The target is a bacterial YCII-related domain-containing protein, possibly just one domain of it, and the binder is a nanobody (VHH).

Target sequence: MKVIKKTFILLFDPGPNWDEKKEVEEQDYWDKHAKFIDKLFTKGKVVITGPIIHYDRIVIIYDAKDESEIRITFKDDPFIKNGILYLESVMEWNIRLDQRDK

Starting nanobody: QVQLVESGGGLVQAGGSLRLSCAASGRSISRYMTGWFRQAPGKERDIVAAIGTNGGDTYYADSVKGRFTISRDNAKNTVYLQMNSLKPEDTAVYYCNARDVSGPKGQSDDSWGQGTQVTVSS

Computed backbone of the complex, before any changes:
């Protein structure tokens, strides 16, 4: 039986412990956060991710069943747990064109 | 620019409760990540609690989880910190903070109140 997956846009903004003088890779807990994200990428959950150039916002394109799954999963993100980032938006999107799906 | 004024501090016995208020003016509080920090004498300023721009996500320092609750009332343009089960270790000056993090790097708008003293006696 095929499980229907949905794709979401996740927007993360700086949290209360974000250091404005550092890039995302220089923040406290970066190594643990990177391992957390790498694991989700290897599982095919994180599809595309990266910081927005010239902003302190991060985007993750994420495959999940629903928003509840996403919020439960990211409670374990070291950046979320330690106030480096917060998950500002979870938005399901209707992908009309996807050049990278090859 | 947003202006922040804290109130509600004071002297309270251990186990007691206080509610801090942070009244914002000049701009709507809803455009900011807002929060409470505290600083005891000789200590660094530490995050206590924060609430995101949409009011959906909150953050609490481990030392206050289960005892403190941050909330926001956009109609009154005010952020609150309900502090229950207070301990002498909670004694500090409490500062309200509002931070606009949605703009380009180097253009963050970060505002602080003047602080309100909370003293918890044993």
């Amino acid at each position: 039986m095929k499980v229907i997956k949905k794709t979401f846009i996740l927007l993360f903004d700086p949290g209360p412990n974000w250091d404005e003088k550092k890039e995302v890779e220089e923040q406290d807990y970066w190594d643990k956060h990177a391992k957390f994200i790498d694991k989700l990428f290897t599982k095919g959950k994180v599809v595309i991710t990266g910081p927005i150039i010239h902003y302190d916002r991060i985007v993750i394109i994420y495959d999940a069943k629903d928003e509840s799954e996403i919020r439960i999963t990211f409670k374990d993100d070291p950046f979320i747990k330690n106030g480096i980032l917060y998950l500002e938006s979870v938005m399901e999107w209707n992908i009309r064109l996807d050049q990278r799906d090859k | 620019q947003v202006q922040l004024v804290e109130s509600g501090g004071g002297l309270v016995q251990a186990g007691g409760s206080l509610r801090l208020s942070c009244a914002a003016s000049g701009r709507s509080i809803s455009r900011y990540m807002t929060g409470w920090f505290r600083q005891a004498p000789g200590k660094e300023r530490d995050i206590v609690a924060a609430i995101g721009t949409n009011g959906g996500d909150t953050y609490y320092a481990d030392s206050v989880k289960g005892r403190f609750t941050i909330s926001r009332d956009n109609a009154k343009n005010t952020v609150y910190l309900q502090m229950n089960s207070l301990k002498p270790e909670d004694t500090a000056v409490y500062y309200c903070n509002a931070r606009d993090v949605s703009g380009p790097k180097g253009q963050s708008d970060d505002s602080w109140g003047q602080g309100t003293q909370v003293t918890v006696s044993s």

The site is mostly loops, including target residues Gly15 to Trp18, Glu20, Lys22, Glu23 and His54 to Arg57. The strand residues Asp13, Pro14, Tyr86 and Glu88 and a helix end at Ile80 to Gly83 complete it. Numbering is sequential along each chain, with no antibody scheme.

All structures and binding effects here come from computation, and none is a laboratory measurement. Each round makes substitutions in the parent sequence, the best nanobody up to that point.

## Round 1: D110N

Binder Asp110, in CDR3, has no steady contact with the target. Variant D110N has higher predicted affinity than the starting nanobody and becomes the parent sequence. Asn110 makes no steady contact either, so the contacts do not explain the gain.

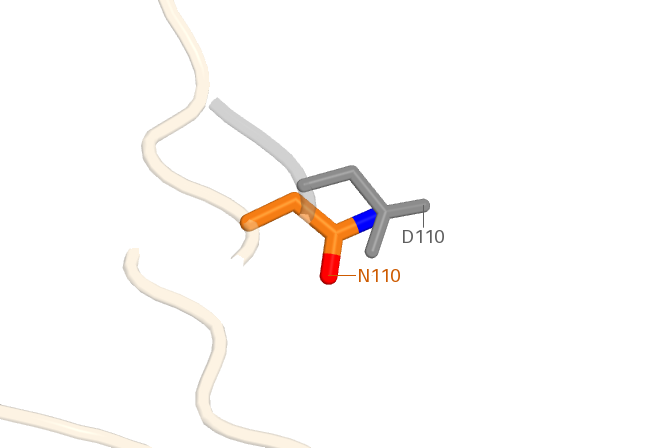
D110N, with the old side chain gray and the new one orange; target residues, blue in these close-ups, are too distant to appear. Each close-up shows one of several predicted models, with close polar atoms joined by dashes; the description keeps to bonds found in a majority of the models.

## Round 2: Y59T+R99S+G103F+S108K

CDR2 Tyr59 lies against target Pro16, Asn82 and Gly83 and hydrogen-bonds to Asn17. In CDR3, Arg99 binds the target's Gly15 backbone and Glu20, while Gly103 and Ser108 graze target Tyr55 and Glu20, respectively.

These substitutions are predicted to weaken binding greatly and are dropped. No reliable pose emerges. Shortening two well-connected side chains is a plausible cause, though neither change is isolated.

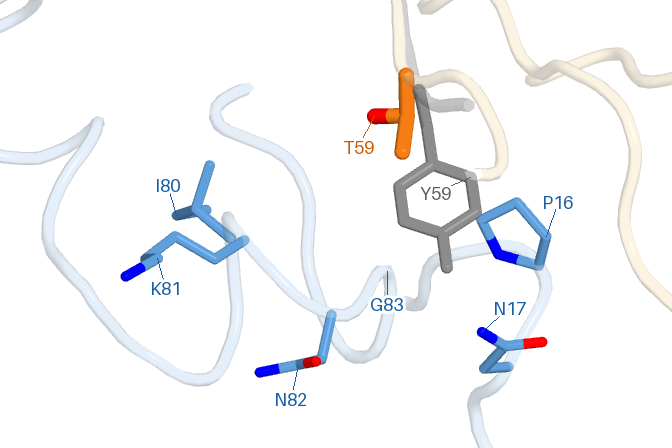
Y59T beside target Pro16, Asn17 and Ile80 to Gly83.

## Round 3: G52M+T53R+K105R+S108T

In CDR2, Gly52 brushes target Tyr86 and Thr53 hydrogen-bonds to it. CDR3 Lys105 forms salt bridges with target Glu23 and Asp56, pairs backbones with His54 and rests against His54 to Asp56. Binder Ser108 skims Glu20.

In this binder, the combination boosts predicted binding and is carried forward. Met52 packs against target Pro16 and Tyr86, and Arg53 pairs with target Asp13 and Glu88. Arg105 keeps both salt bridges, while Thr108 has no steady partner. Binder Asp57 trades target Arg71 for a hydrogen bond to Tyr86. Added packing and charge pairing probably both help.

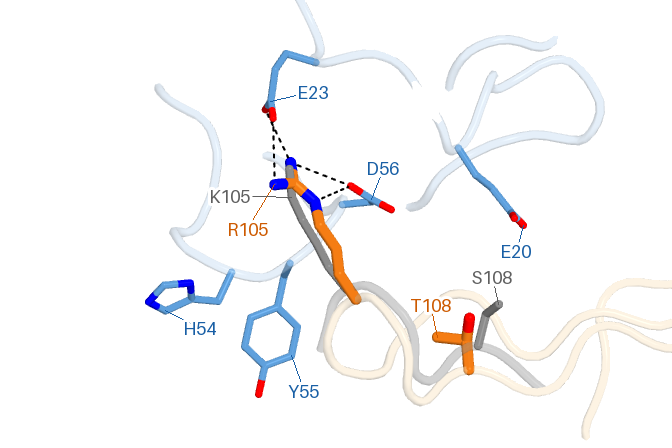
K105R+S108T with target Glu20, Glu23 and His54 to Asp56.

## Round 4: M33L+G56D

CDR1 Met33 covers target Gly15 and Pro16, while CDR2 Gly56 has no lasting contact. What this variant does to predicted binding is reduce it, so the parent sequence stays.

Leu33 reaches only Gly15, framework Ile47 loses target Asn17, and the binder's new Asp56 finds no partner. Either the lost packing or an extra negative charge near an acidic site could be responsible.

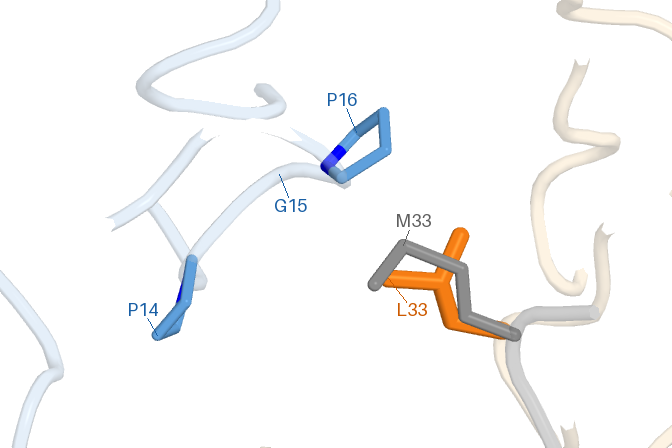
M33L beside target Pro14, Gly15 and Pro16.

## Round 5: S102R+G103L

These CDR3 residues contribute little contact: Ser102 grazes target Tyr55 and Arg57, and Gly103 only Tyr55. Modelled in complex with the target, S102R+G103L is seemingly a stronger binder and becomes the parent sequence.

Arg102 forms salt bridges with target Asp13 and Glu88, while binder Arg53 loses its bridge to Asp13. The two acids may offset the like charge of target Arg57, against which Arg102 also packs. Leu103 still only brushes Tyr55, making Arg102 the likelier contributor.

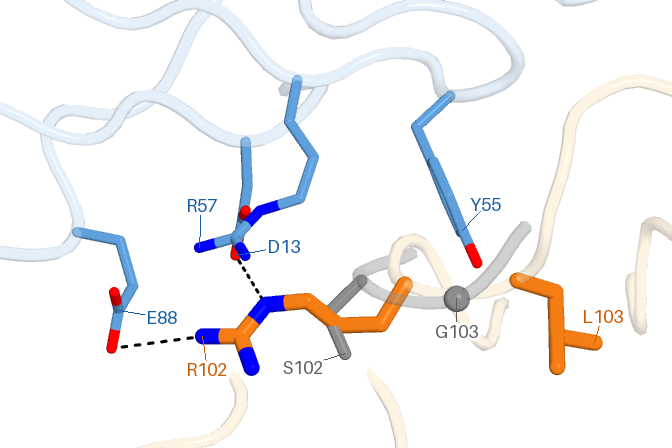
S102R+G103L among target Asp13, Tyr55, Arg57 and Glu88.

## Round 6: M52F+Y59G

Binder Met52 rests on target Tyr86, and Tyr59 on target Pro16, Asn82 and Gly83. Predicted affinity for M52F+Y59G is far lower than for the parent sequence, which is retained.

Phe52 touches both Pro16 and Tyr86, but Gly59 has no steady contact, and binder Asn54 loses its hydrogen bond to Tyr86. Removing the tyrosine ring probably costs more than the phenylalanine can return.

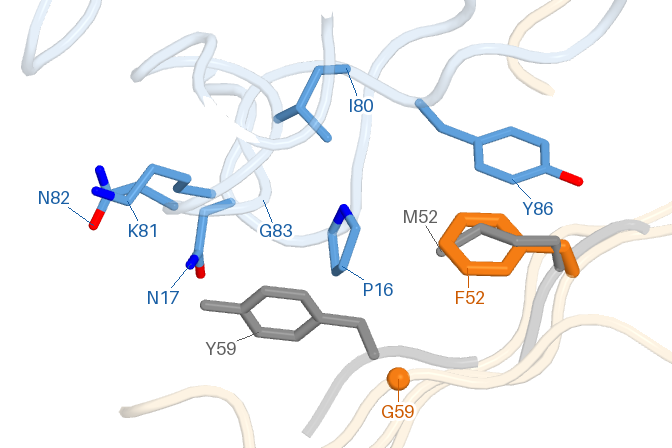
M52F+Y59G near target Pro16, Asn82, Gly83 and Tyr86.

## Round 7: G56R+R102L+R105K

Binder Gly56 has no steady partner, and Arg102 bridges target Asp13 and Glu88. Arg105 pairs with target Glu23 and Asp56 and the His54 and Tyr55 backbones.

The three substitutions leave predicted binding about as it is and are not adopted. Arg56 makes no steady contact, Leu102 keeps only packing against target Arg57, and Lys105 preserves both salt bridges. Binder Arg53 regains Asp13, which may compensate for losing Arg102.

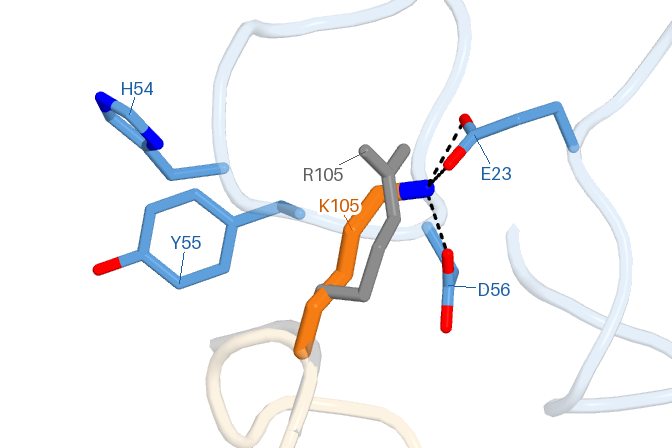
R105K with target Glu23, His54, Tyr55 and Asp56.

## Round 8: Y59R

This round changes only binder Tyr59, whose ring sits against target Pro16, Asn82 and Gly83. In this binder, Y59R sharply reduces predicted binding and is discarded.

Arg59 still touches Pro16 and Gly83 and hydrogen-bonds to the target's Ile80 and Lys81 backbones, but loses Asn82. Two CDR3 contacts also disappear. New hydrogen bonds from a flexible, charged side chain apparently cannot replace a flat ring here.

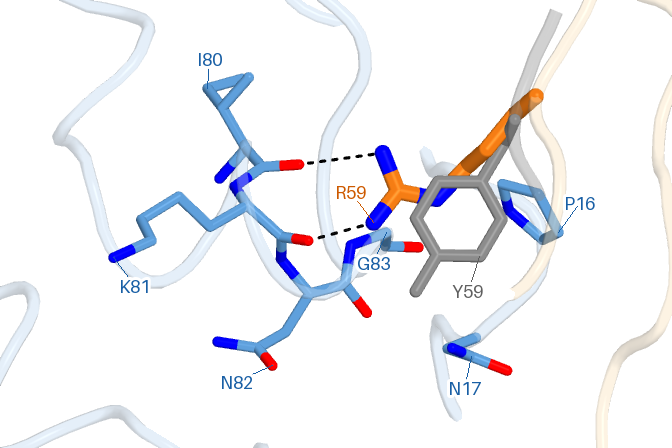
Y59R against target Pro16 and Ile80 to Gly83.

## Round 9: Y32L+M33L+R105K

CDR1 Tyr32 has no steady contact, Met33 covers target Gly15 and Pro16, and binder Arg105 pairs with target Glu23 and Asp56. The effect on predicted binding, relative to the parent sequence, is to improve it, and all three substitutions are kept.

Leu32 stays out of contact and Leu33 touches only Gly15. The restored Lys105 gives up Glu23, keeps Asp56 and hydrogen-bonds to the target's Glu20 and Lys22 backbones. Binder Thr108 gains a hydrogen bond to Glu20. This network may explain the gain, but M33L and R105K each appeared earlier in variants that did not improve, so credit is uncertain.

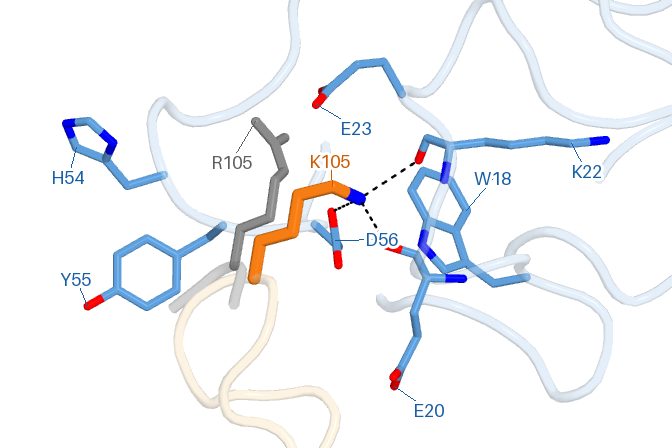
R105K with target Glu20, Lys22, Glu23, His54 and Asp56.

## Round 10: A50M+M52V+D57V+R102H

In CDR2, Ala50 touches target Pro16, Met52 packs against target Tyr86, and Asp57 hydrogen-bonds to that tyrosine. Binder Arg102 bridges Asp13 and Glu88.

The modelled variant is seemingly a much weaker binder and is set aside. It has no dependable pose to inspect. Crowding at Pro16, poorer contact with Tyr86 and lost positive charge are all possible causes.

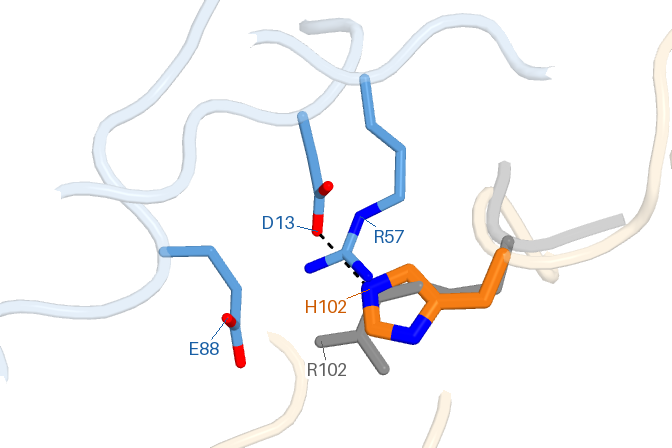
R102H beside target Asp13, Arg57 and Glu88.

## Round 11: L33D+D57E+Y59F+T108V

Binder Leu33 touches target Gly15, while binder Asp57 and Thr108 hydrogen-bond to Tyr86 and Glu20, respectively. In this parent sequence, Tyr59 adds a hydrogen bond to the target's Lys81 backbone to its usual packing.

The variant has far lower predicted affinity and is not kept. Glu57 and Phe59 still pack, but all three hydrogen bonds vanish. Asp33 just grazes target Pro14, and Val108 scarcely reaches the target. Even similar-looking replacements seem costly when several polar links go together.

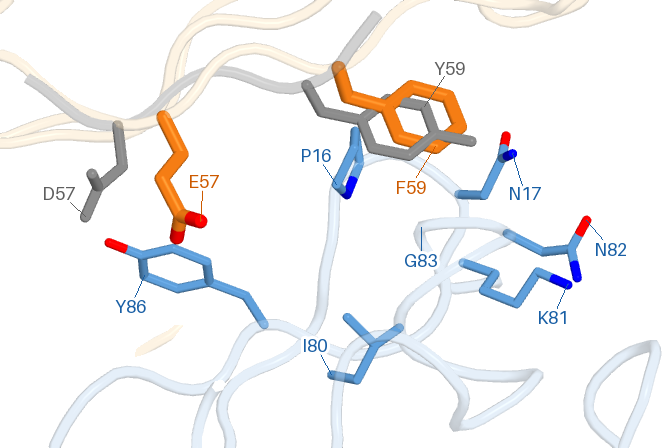
D57E+Y59F near target Pro16, Lys81, Asn82, Gly83 and Tyr86.

## Round 12: D57N+Y59W

Binder Asp57 packs against and hydrogen-bonds to target Tyr86, while Tyr59 contacts Pro16 and Lys81 to Gly83. D57N+Y59W is predicted to weaken binding, so the parent sequence stands.

Asn57 keeps both interactions and Trp59 keeps the packing. However, the Lys81 hydrogen bond goes, as does the one from binder Asn54 to Tyr86. Those losses may explain the drop, with the retained ring perhaps limiting it.

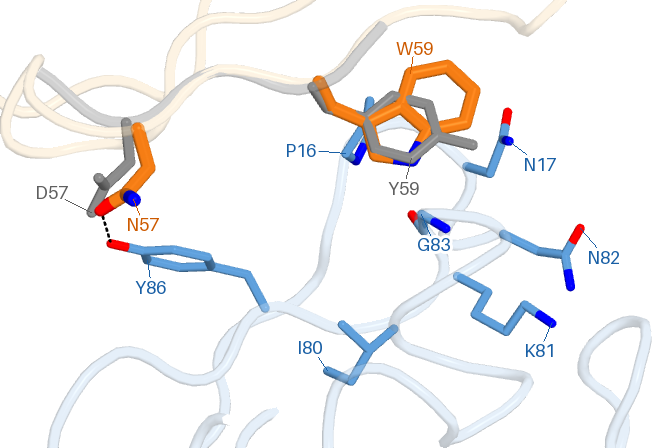
D57N+Y59W near target Pro16, Lys81, Asn82, Gly83 and Tyr86.

## Round 13: M52V+K105D

Binder Met52 lies against target Tyr86. Lys105 pairs with target Asp56 and the backbones of Glu20, Lys22 and His54. Together, the substitutions strongly reduce predicted binding and are dropped.

The complex cannot be modelled reliably. An aspartate facing target Glu20, Glu23 and Asp56 would probably be repelled, although M52V also featured in round 10 and may share the blame.

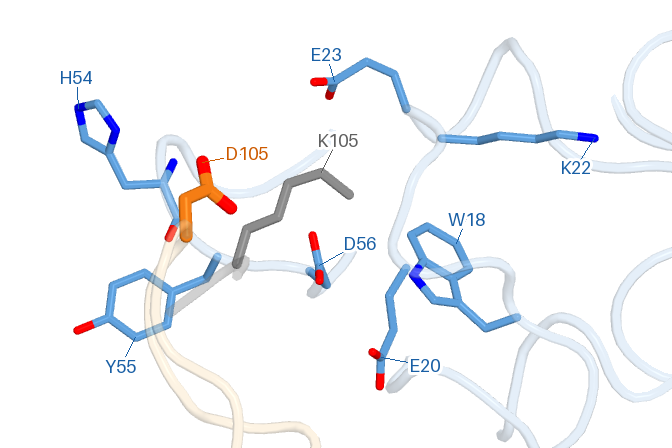
K105D among target Glu20, Lys22, Glu23, His54 and Asp56.

## Round 14: A50S+R53K+R99F+L103M

Binder Ala50 touches target Pro16, while Arg53 and Leu103 only skim Asp13 and Tyr55, respectively. Binder Arg99 packs against Pro16, hydrogen-bonds to the Pro16 and Trp18 backbones and pairs with Glu20.

What this variant does to predicted binding is reduce it greatly, and the parent sequence remains. No trustworthy pose results. R99F is the main suspect, since phenylalanine can supply neither the charge nor the side-chain hydrogen bonds.

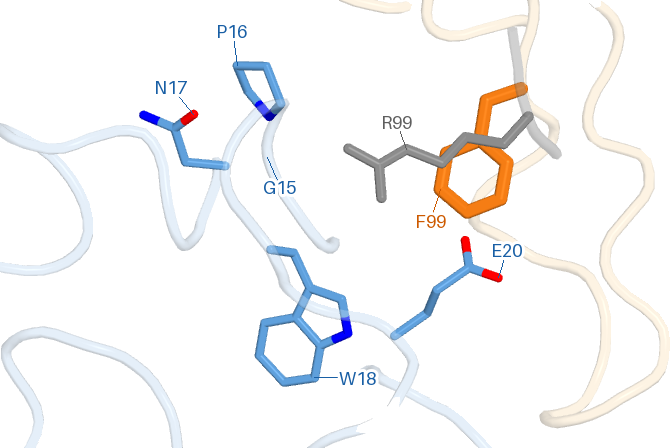
R99F beside target Gly15 to Trp18 and Glu20.

## Round 15: L103I+N110K

Binder Leu103 brushes target Tyr55, and Asn110 by now touches and hydrogen-bonds to target Glu20. In the modelled complex, L103I+N110K looks like a weaker binder and is not carried forward.

Ile103 still grazes Tyr55, and Lys110 gains a salt bridge to Glu20. Binder Thr108 loses its Glu20 hydrogen bond, however, and Lys105 shifts from the Glu20 and Lys22 backbones to Glu23. The new charge pair may disrupt a more useful network.

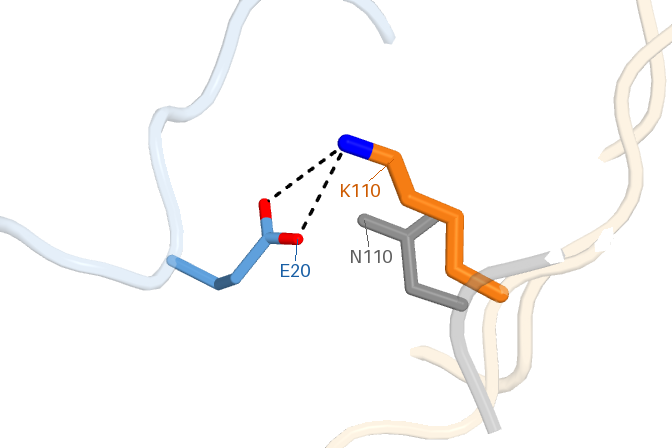
N110K next to target Glu20.

## Round 16: L33I+R53N+D57S+R99N

Binder Leu33 touches target Gly15, Arg53 skims Asp13, and Asp57 binds Tyr86. Binder Arg99 engages target Pro16, Trp18 and Glu20. The variant's predicted affinity is far lower, so the parent sequence is unchanged.

Ile33 and Ser57 keep their predecessors' contacts, and Asn53 hydrogen-bonds to Asp13. Asn99, though, hardly reaches Glu20 and loses the rest, again suggesting that arginine's length and charge matter here.

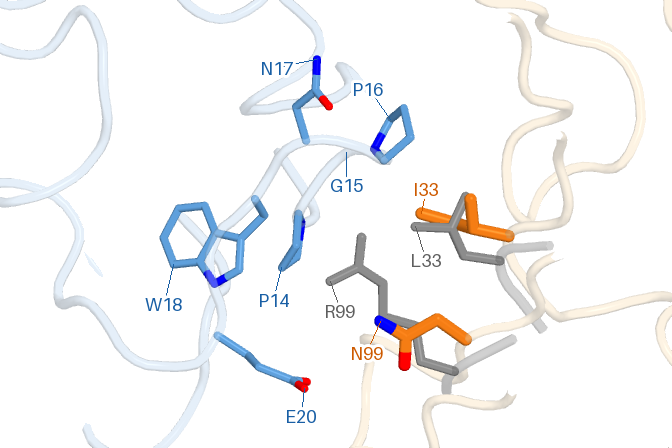
L33I+R99N along target Pro14 to Trp18 and Glu20.

## Round 17: L33E+V101R

Binder Leu33 rests on target Gly15, and CDR3 Val101 on target Asp13 and Pro14. L33E+V101R is predicted to weaken binding substantially and is discarded.

Glu33 touches Pro16 instead, and Arg101 keeps Pro14 while reaching the Gly15 backbone and Glu20. Binder Arg99 loses its Pro16 packing and Trp18 hydrogen bond. The second arginine may compete with it, and glutamate may be ill-suited to a spot previously filled by nonpolar side chains.

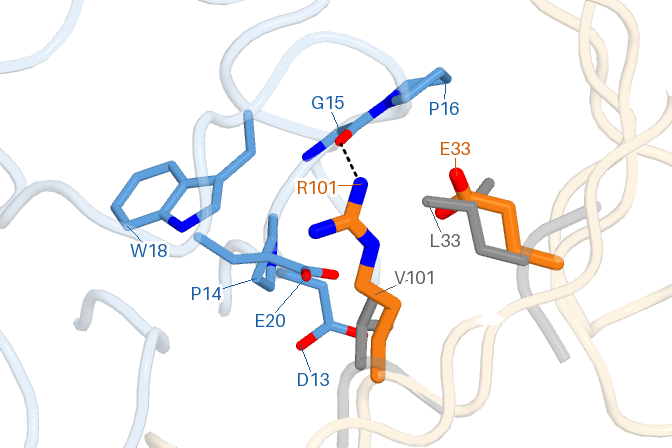
L33E+V101R near target Asp13 to Pro16, Trp18 and Glu20.

## What the predictions favor

The best design comes from round 9. It carries Y32L+M33L+G52M+T53R+S102R+G103L+S108T+D110N, with position 105 back to lysine. Its predicted binding is far better than the starting nanobody's, and its interface is modelled with confidence.

Final nanobody: QVQLVESGGGLVQAGGSLRLSCAASGRSISRLLTGWFRQAPGKERDIVAAIMRNGGDTYYADSVKGRFTISRDNAKNTVYLQMNSLKPEDTAVYYCNARDVRLPKGQTDNSWGQGTQVTVSS

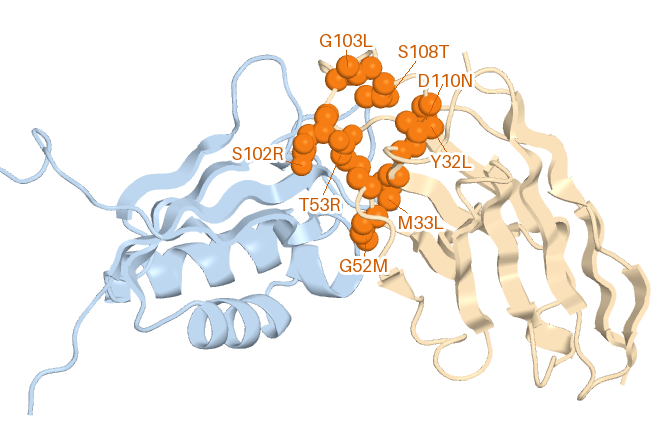
The final complex, with the target pale blue, the binder pale orange and side chains that differ from the start as orange spheres.

Around target Gly15, Pro16 and Tyr86, the predictions favor nonpolar packing from binder Leu33, Ile47, Ala50 and Met52, edged by hydrogen bonds from binder Asn54 and Asp57. Tyrosine is preferred at binder position 59, probably for both its ring and its hydroxyl, since every variant replacing it fares worse.

The target's acidic patches favor well-placed positive charges from the binder: Arg99 at Glu20 and the nearby backbone, Lys105 or Arg105 at Asp56, and, less critically, Arg102 at Asp13 and Glu88. Neutral polar Thr108 and Asn110 complete the network at Glu20, while Val101 covers target Asp13 and Pro14.

The predictions argue against replacing binder Tyr59 or Arg99, putting acids at positions 33 or 105, or adding positive charges at 101 or 110 that crowd Glu20. Only Y59R among these is tested alone, so the other warnings are inferences from combined substitutions.